The nanobody covered a patch of a bacterial DUF6883 domain-containing protein where a helix and the loop leading into it lay alongside strands and the C-terminal tail. This surface mixed positively charged side chains with a glutamate and with aromatic and aliphatic groups.

Target sequence: MYQNWNPSDPLPNAKEAEIDPRKFEEYSMKPDHPSNQGKWRGFVLLGYNVENPQSRKVAAEDVINQLRIGLESAPATQTRMSPHGIRFEVRVRIQGPNKVEGNLFTSWQIDRGRDIPKLITNWVEVYI

Starting nanobody: EVQLVESGGGLVQPGGSLRLSCAASGRLLILGALGWYRQAPGKGRELVAGIELLDGSTGYADSVKGRFTISRDNAKNTLYLQMNSLRPEDTAVYYCAFGKFRFEDLPTGEKVYWGQGTLVTVSS

Predicted complex (target, then binder):
């Protein structure tokens, strides 16, 4: 259990969270990435253009801006520890260019010996 | 959060037919997929058929193509598998599954929900 964190508190040190934009641009938003598993479709459903690197950069900037704002208040769930540190999951409400809303699922790790969470993976969730 | 309940299994003669049902409850993702897997004694779990929720796209294992038909009743949130021309090698426990992304990715997907299974036995 991470010290000084209670269930449903926001991500520890959310304001300083490390977000590598390549986790969006080169992974979750990239249709031909072999490990994408269809995650790119969620961004298209919200109206983002993911067809080329420049459009993915623009889409990622918008999504990351919304993620930064939402991380400060959205509740986090601590998951099982990994060999590399403590993991958290956070869902942040986002709205795409076509005004469709979804939850941006994000997974975070605080490395052993560190206190700053870093983004591991992400995808969009829209419920029926 | 997603619950899946299968029904419709039983004993049937070769050449016969069965219809499996899977009642899905909970919050389904529009980008997700529902599917049927089966596990014969001593074998791993294998994909039988799947349907993507957003566009209704279907896929089938080669061994069942032309004999099995997957369908979905959106109003009842129920998945069906119509199994015709059954063969002894179709004997297995059949599982309903929900994956957040695509049914081909269920074994490698990050969050997958499984039903308890329903036994189908094809025997003379």
């Amino acid at each position: 259990m991470y010290q000084n964190w209670n269930p449903s508190d926001p991500l520890p040190n959310a304001k300083e969270a490390e977000i590598d934009p390549r986790k969006f641009e080169e992974y979750s938003m990239k249709p031909d990435h072999p490990s994408n598993q269809g995650k790119w479709r969620g961004f298209v459903l919200l109206g983002y253009n993911v067809e080329n690197p420049q459009s993915r950069k623009v889409a990622a900037e918008d999504v990351i801006n919304q993620l930064r704002i939402g991380l400060e208040s959205a509740p986090a769930t601590q998951t099982r520890m990994s060999p590399h540190g403590i993991r958290f999951e956070v869902r942040v409400r986002i709205q795409g260019p076509n005004k469709v809303e979804g939850n941006l699922f994000t997974s975070w790790q605080i490395d052993r010996g560190r206190d700053i969470p870093k983004l591991i993976t992400n995808w969009v969730e829209v419920y029926i | 959060e997603v619950q899946l309940v299968e029904s419709g299994g039983g004993l049937v003669q070769p050449g016969g037919s069965l219809r499996l049902s899977c009642a899905a409850s909970g919050r389904l993702l529009i980008l997700g997929a529902l599917g049927w897997y089966r596990q014969a004694p001593g074998k791993g779990r294998e994909l039988v058929a799947g349907i993507e929720l957003l566009d209704g796209s279907t896929g089938y294992a080669d061994s069942v193509k032309g004999r099995f038909t997957i369908s979905r009743d959106n109003a009842k949130n129920t998945l069906y598998l119509q199994m015709n021309s059954l063969r002894p090698e179709d004997t297995a426990v059949y599982y309903c599954a929900f994956g957040k992304f695509r049914f081909e990715d269920l074994p490698t997907g990050e969050k997958v929900y499984w039903g308890q299974g329903t036994l189908v036995t094809v025997s003379s």

Residues were numbered sequentially along each chain, without an antibody scheme. All structures and outcomes described here were computed predictions, and none was checked by experiment.

In the starting model, CDR1 ran along the target's tail, with binder L28 and I30 forming backbone hydrogen bonds to target I128 and V126, respectively. In CDR2, E52 made a salt bridge with target R41, and L53 rested against target I128. CDR3 placed F101 against target K39 and W123. Each mutant was built from, and compared with, the best design so far, called the incumbent.

The first mutant, L29I+R102E, came out behind in the prediction. In CDR1, L29 had lain against target E125 and Y127, while in CDR3, R102 had held its positive charge near target R41. Reversing that charge could in principle create an attraction, but the mutant had no reliable pose, and the effects of the two mutations could not be separated.

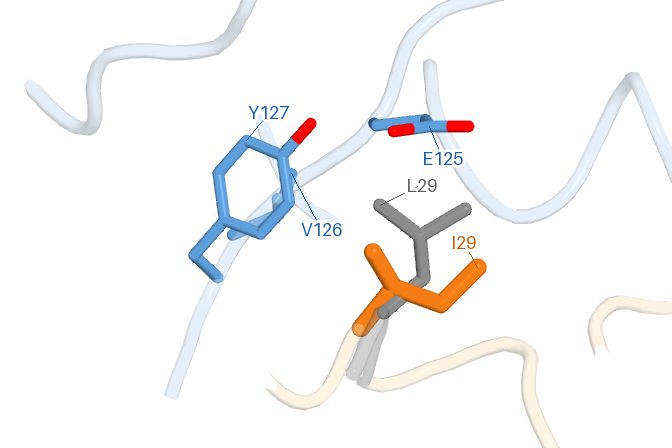
L29I is shown near target E125, V126 and Y127, with the old side chain gray, the new one orange and target residues blue. Each close-up shows one of several predicted models, with close polar atoms joined by dashes; only those that persist from model to model count as bonds in the text.

E110L, in CDR3, also fell behind the starting design. The glutamate had only grazed target W123, yet with leucine the binder could not be placed with confidence. So faint a contact did not explain the loss.

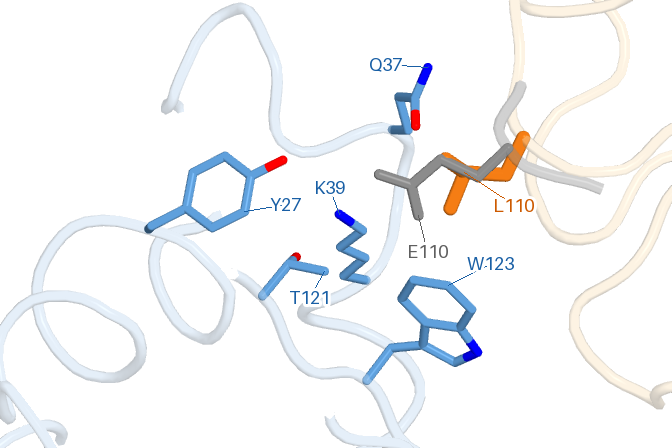
E110L is shown with target Y27, Q37, K39, T121 and W123.

With R102Q alone, the prediction again put the mutant behind. Glutamine removed the like charge beside target R41, but no dependable pose emerged. Relieving an apparent repulsion was evidently not enough in this background.

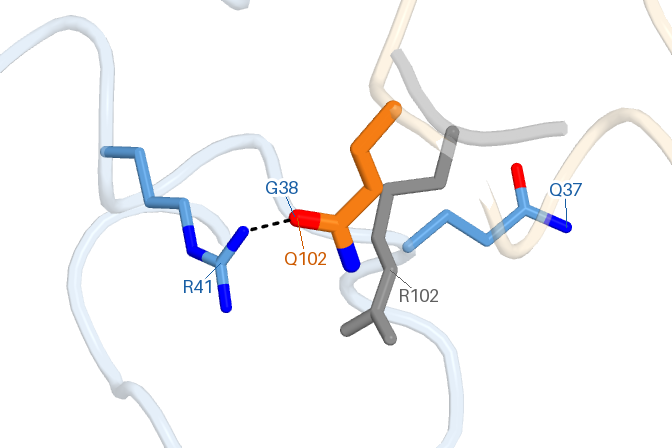
R102Q is shown beside target Q37, G38 and R41.

F101G trailed the incumbent as well. The CDR3 phenylalanine had pressed against target K39 and W123, and without it the pose became uncertain. An aromatic ring can cover both a lysine's hydrocarbon stem and a tryptophan, so glycine probably left that surface bare.

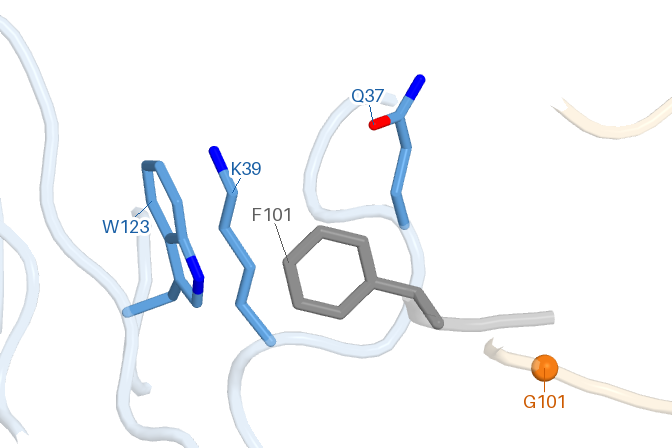
F101G is shown with target Q37, K39 and W123.

D105Y came out about level and was not kept. The CDR3 aspartate had just brushed target Q37, whereas tyrosine settled against it. Fuller contact there brought no clear predicted benefit.

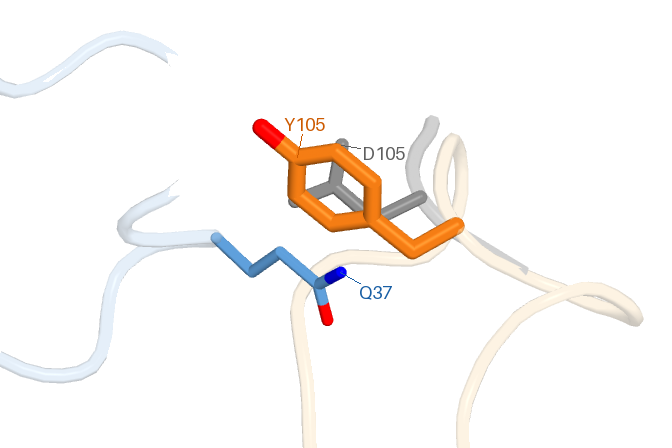
D105Y is shown next to target Q37.

K111L came out ahead in the prediction and became the incumbent. The CDR3 lysine had made no lasting contact, but leucine nestled against target Q37, K39 and W123, and binder F101 gained contact with target G38. A neutral, hydrophobic side chain probably suited this spot better than a positive one, given the target's neighbouring tryptophan and lysine.

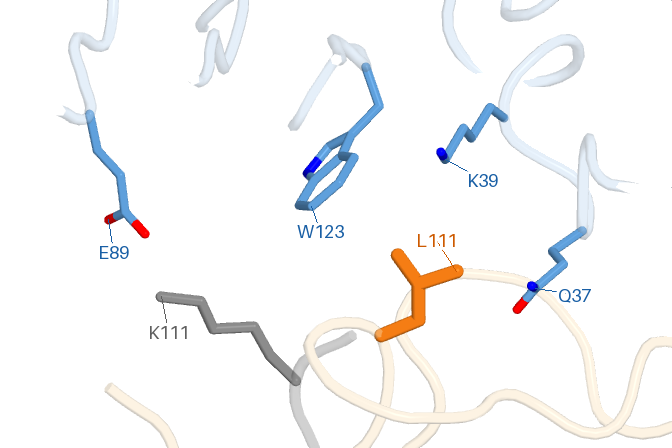
K111L is shown among target Q37, K39, E89 and W123.

On that new background, F101V finished far behind. The ring had spanned target G38, K39 and W123, and the valine mutant had no trustworthy pose. Together with the glycine result, this suggested that the position needed the reach or flat face of phenylalanine as well as hydrophobicity.

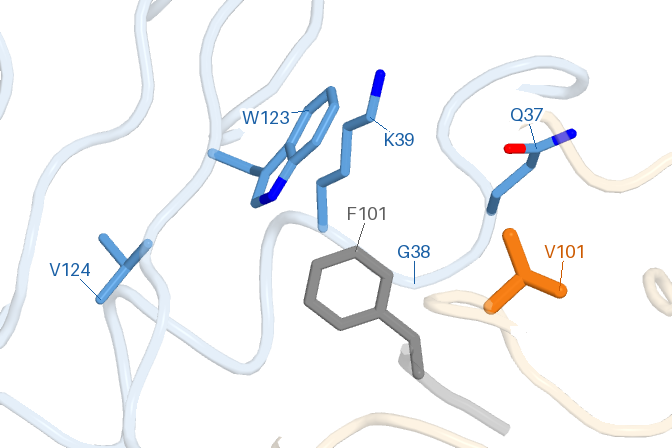
F101V is shown with target Q37, G38, K39, W123 and V124.

The prediction placed R102Q+P107I far ahead, and both CDR3 mutations were carried forward. Glutamine kept the arginine's packing against target R41 without the like charge. Proline had skimmed target Q37, and isoleucine found no steady partner.

Elsewhere, the backbone of binder L31 gained a hydrogen bond to target R41, and binder R27 came against target R91 despite their shared charge. Binder K100 lost both its proximity to target R91 and a salt bridge with target E125, while binder L111 lost contact with target K39. Since R102Q alone had fallen behind, any benefit from it may have depended on I107, L111 or both. P107I was never tried alone, so the gain belonged to the pair.

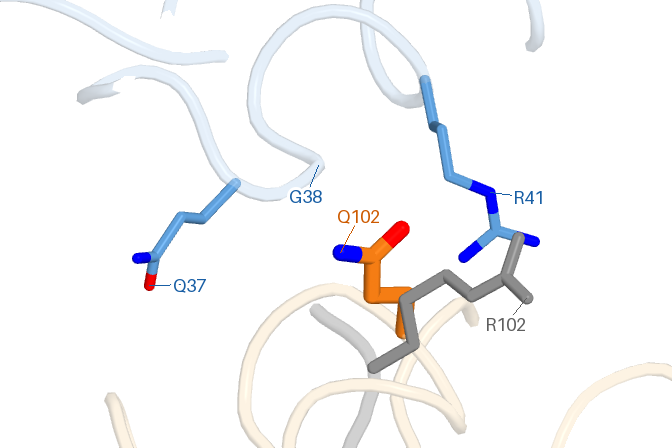
R102Q is shown with target Q37, G38 and R41.

L34M, in CDR1, roughly tied with the incumbent, which stayed in place. Neither leucine nor methionine made sustained contact with the target, consistent with a conservative exchange away from the interface.

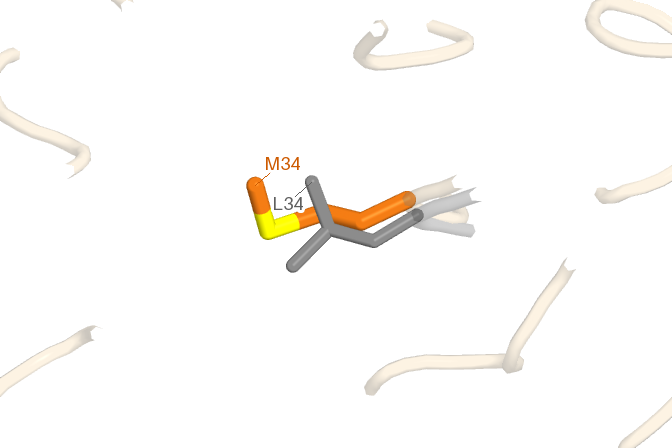
L34M is shown with no target residue close enough to be drawn.

R27H+D105F came out far behind in the prediction. In CDR1, R27 had leaned on target R91 and Y127 and hydrogen-bonded to the tyrosine, while binder D105 had scarcely reached target Q37. The mutant could not be positioned reliably. Because an aromatic ring had been tolerated at binder position 105 earlier, losing the arginine was the likelier cause, though this was not isolated.

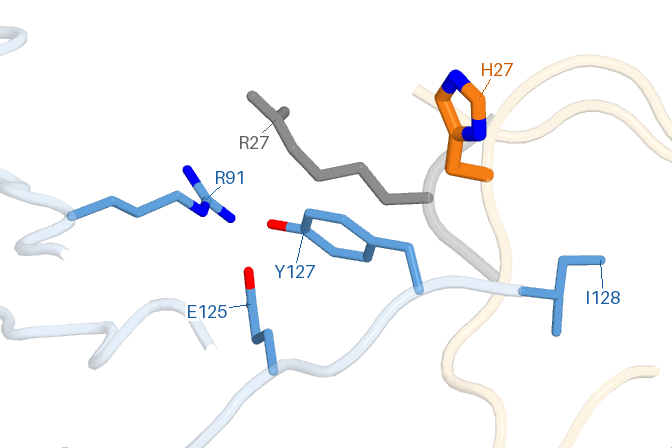
R27H is shown laid onto the earlier design's pose, with target R91, E125, Y127 and I128.

L29R, too, landed far behind. Leucine had packed against target E125 and Y127, and although arginine might have paired with the glutamate, no convincing pose resulted. A long, charged side chain was perhaps hard to accommodate there, particularly with target R91 nearby.

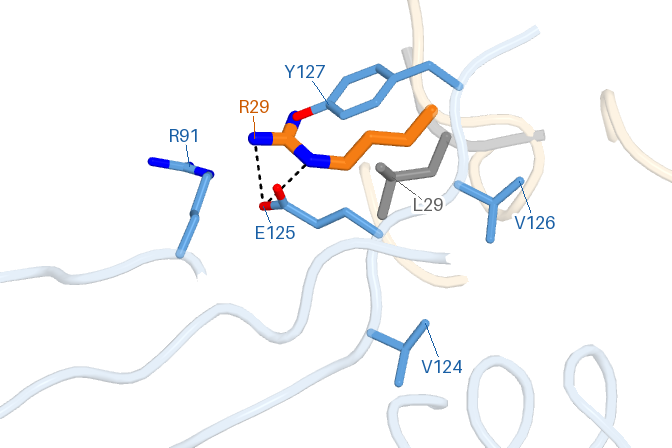
L29R is shown with target R91, V124, E125, V126 and Y127.

The CDR1 pair R27W+L29I trailed by a wide margin. Tryptophan still touched target Y127 but lacked the arginine's hydrogen bond to it and its contact with target R91. Isoleucine kept leucine's partners, target E125 and Y127. The lost arginine contacts offered one explanation, but L29I had now appeared in two losing mutants, so its branching near the backbone might also have mattered.

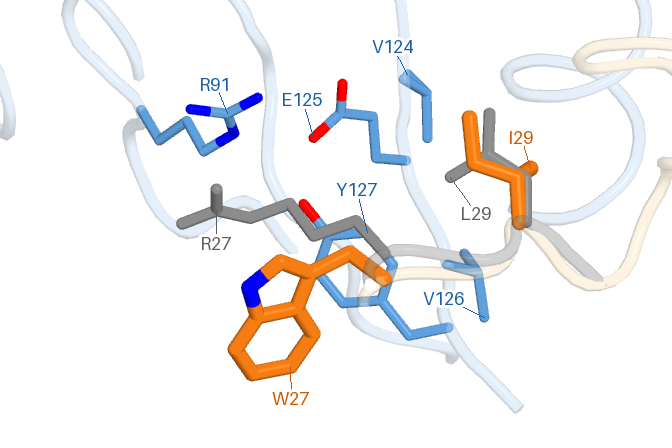
R27W and L29I are shown with target R91, V124, E125, V126 and Y127.

Q102G came out behind the incumbent. Where glutamine had rested on target R41, glycine hardly met it, and the hydrogen bond from binder L31's backbone to that arginine disappeared. This suggested that glutamine did more than avoid a charge, perhaps holding target R41 within reach of CDR1.

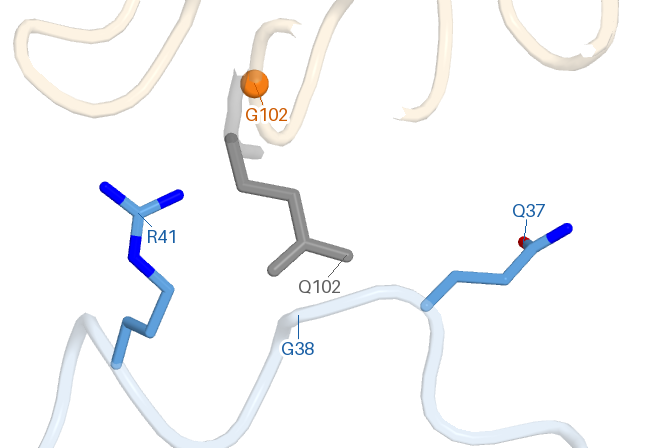
Q102G is shown beside target Q37, G38 and R41.

L31P+E110A fell far behind in the prediction. Binder L31 had contacted target R41 and L45 and hydrogen-bonded to the arginine through its backbone, while binder E110 by then had a hydrogen bond to target Q37. The mutant's pose was uncertain. Proline restricts the backbone and may have distorted CDR1, but the alanine's share of the loss remained unknown.

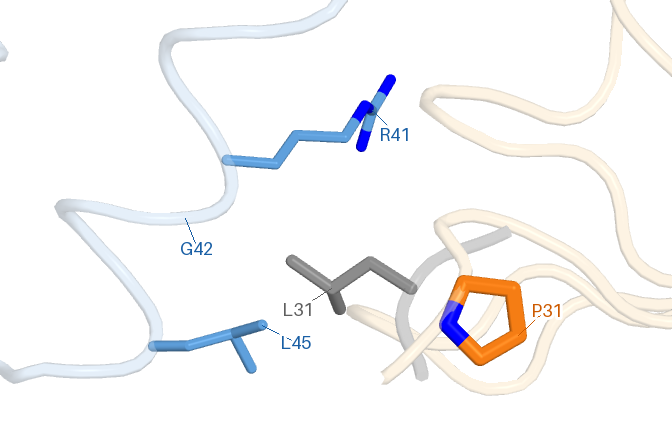
L31P is shown with target R41, G42 and L45.

D105L+E110L moved ahead and took over as the incumbent. Both CDR3 leucines only brushed target Q37, as the aspartate had, and the glutamate's hydrogen bond to that residue was lost. These contacts did not account for the gain. E110L alone had set the starting design back, so either its partner mutation or the remodelled CDR3 presumably made the difference.

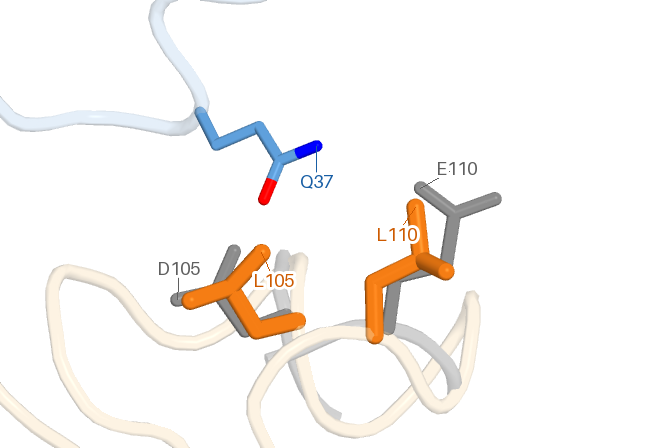
D105L and E110L are shown near target Q37.

L28Y+L53I came out far behind. Both leucines, one in CDR1 and one in CDR2, had lain against target I128, and binder L28 had also paired with its backbone. No reliable pose was found for the mutant. A bulkier ring or a differently branched side chain may have spoiled the fit around the target's terminal residue, but neither was tested separately.

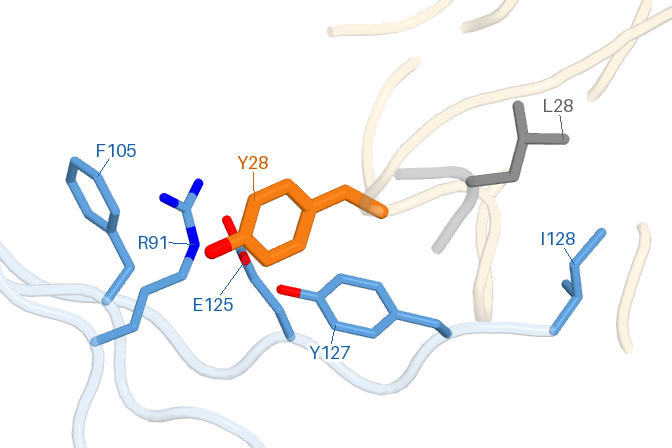
L28Y is shown laid onto the earlier design's pose, with target R91, F105, E125, Y127 and I128.

The best design overall therefore carried R102Q+D105L+P107I+E110L+K111L, all in CDR3. It came out far ahead of the starting nanobody in the prediction, with a confidently modelled interface.

Final nanobody: EVQLVESGGGLVQPGGSLRLSCAASGRLLILGALGWYRQAPGKGRELVAGIELLDGSTGYADSVKGRFTISRDNAKNTLYLQMNSLRPEDTAVYYCAFGKFQFELLITGLLVYWGQGTLVTVSS

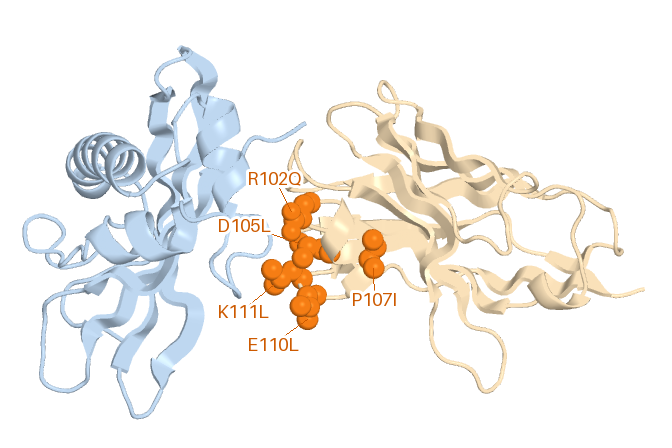
The whole final complex is shown with the target pale blue, the binder pale orange and the side chains that differ from the start as orange spheres.

Against this target, the predictions favored a binder that held the tail with CDR1 and the helix and adjoining loop with CDR3. At the tail, they favored keeping the backbone pairing of binder L28 and I30, leucines at binder positions 29 and 53, and arginine at 27 for packing and hydrogen bonding with target Y127. Around the helix, they favored binder L31 against target R41 and L45, and a large aromatic side chain at binder position 101 over target G38, K39 and W123. Leucine was preferred to lysine at binder position 111. Neutral glutamine at 102, which in the final model lay against target Q37, G38 and R41 and hydrogen-bonded to the Q37 backbone, was favored in the company of binder I107 and L111. Leucines at binder positions 105 and 110 were favored as a pair, without a clear structural reason.

The predictions disfavored shrinking binder F101 or Q102, placing arginine at binder position 29, and every combination that altered a CDR1 contact residue. They also gave no support to removing like charges on sight, since the best design still held binder R27 next to target R91.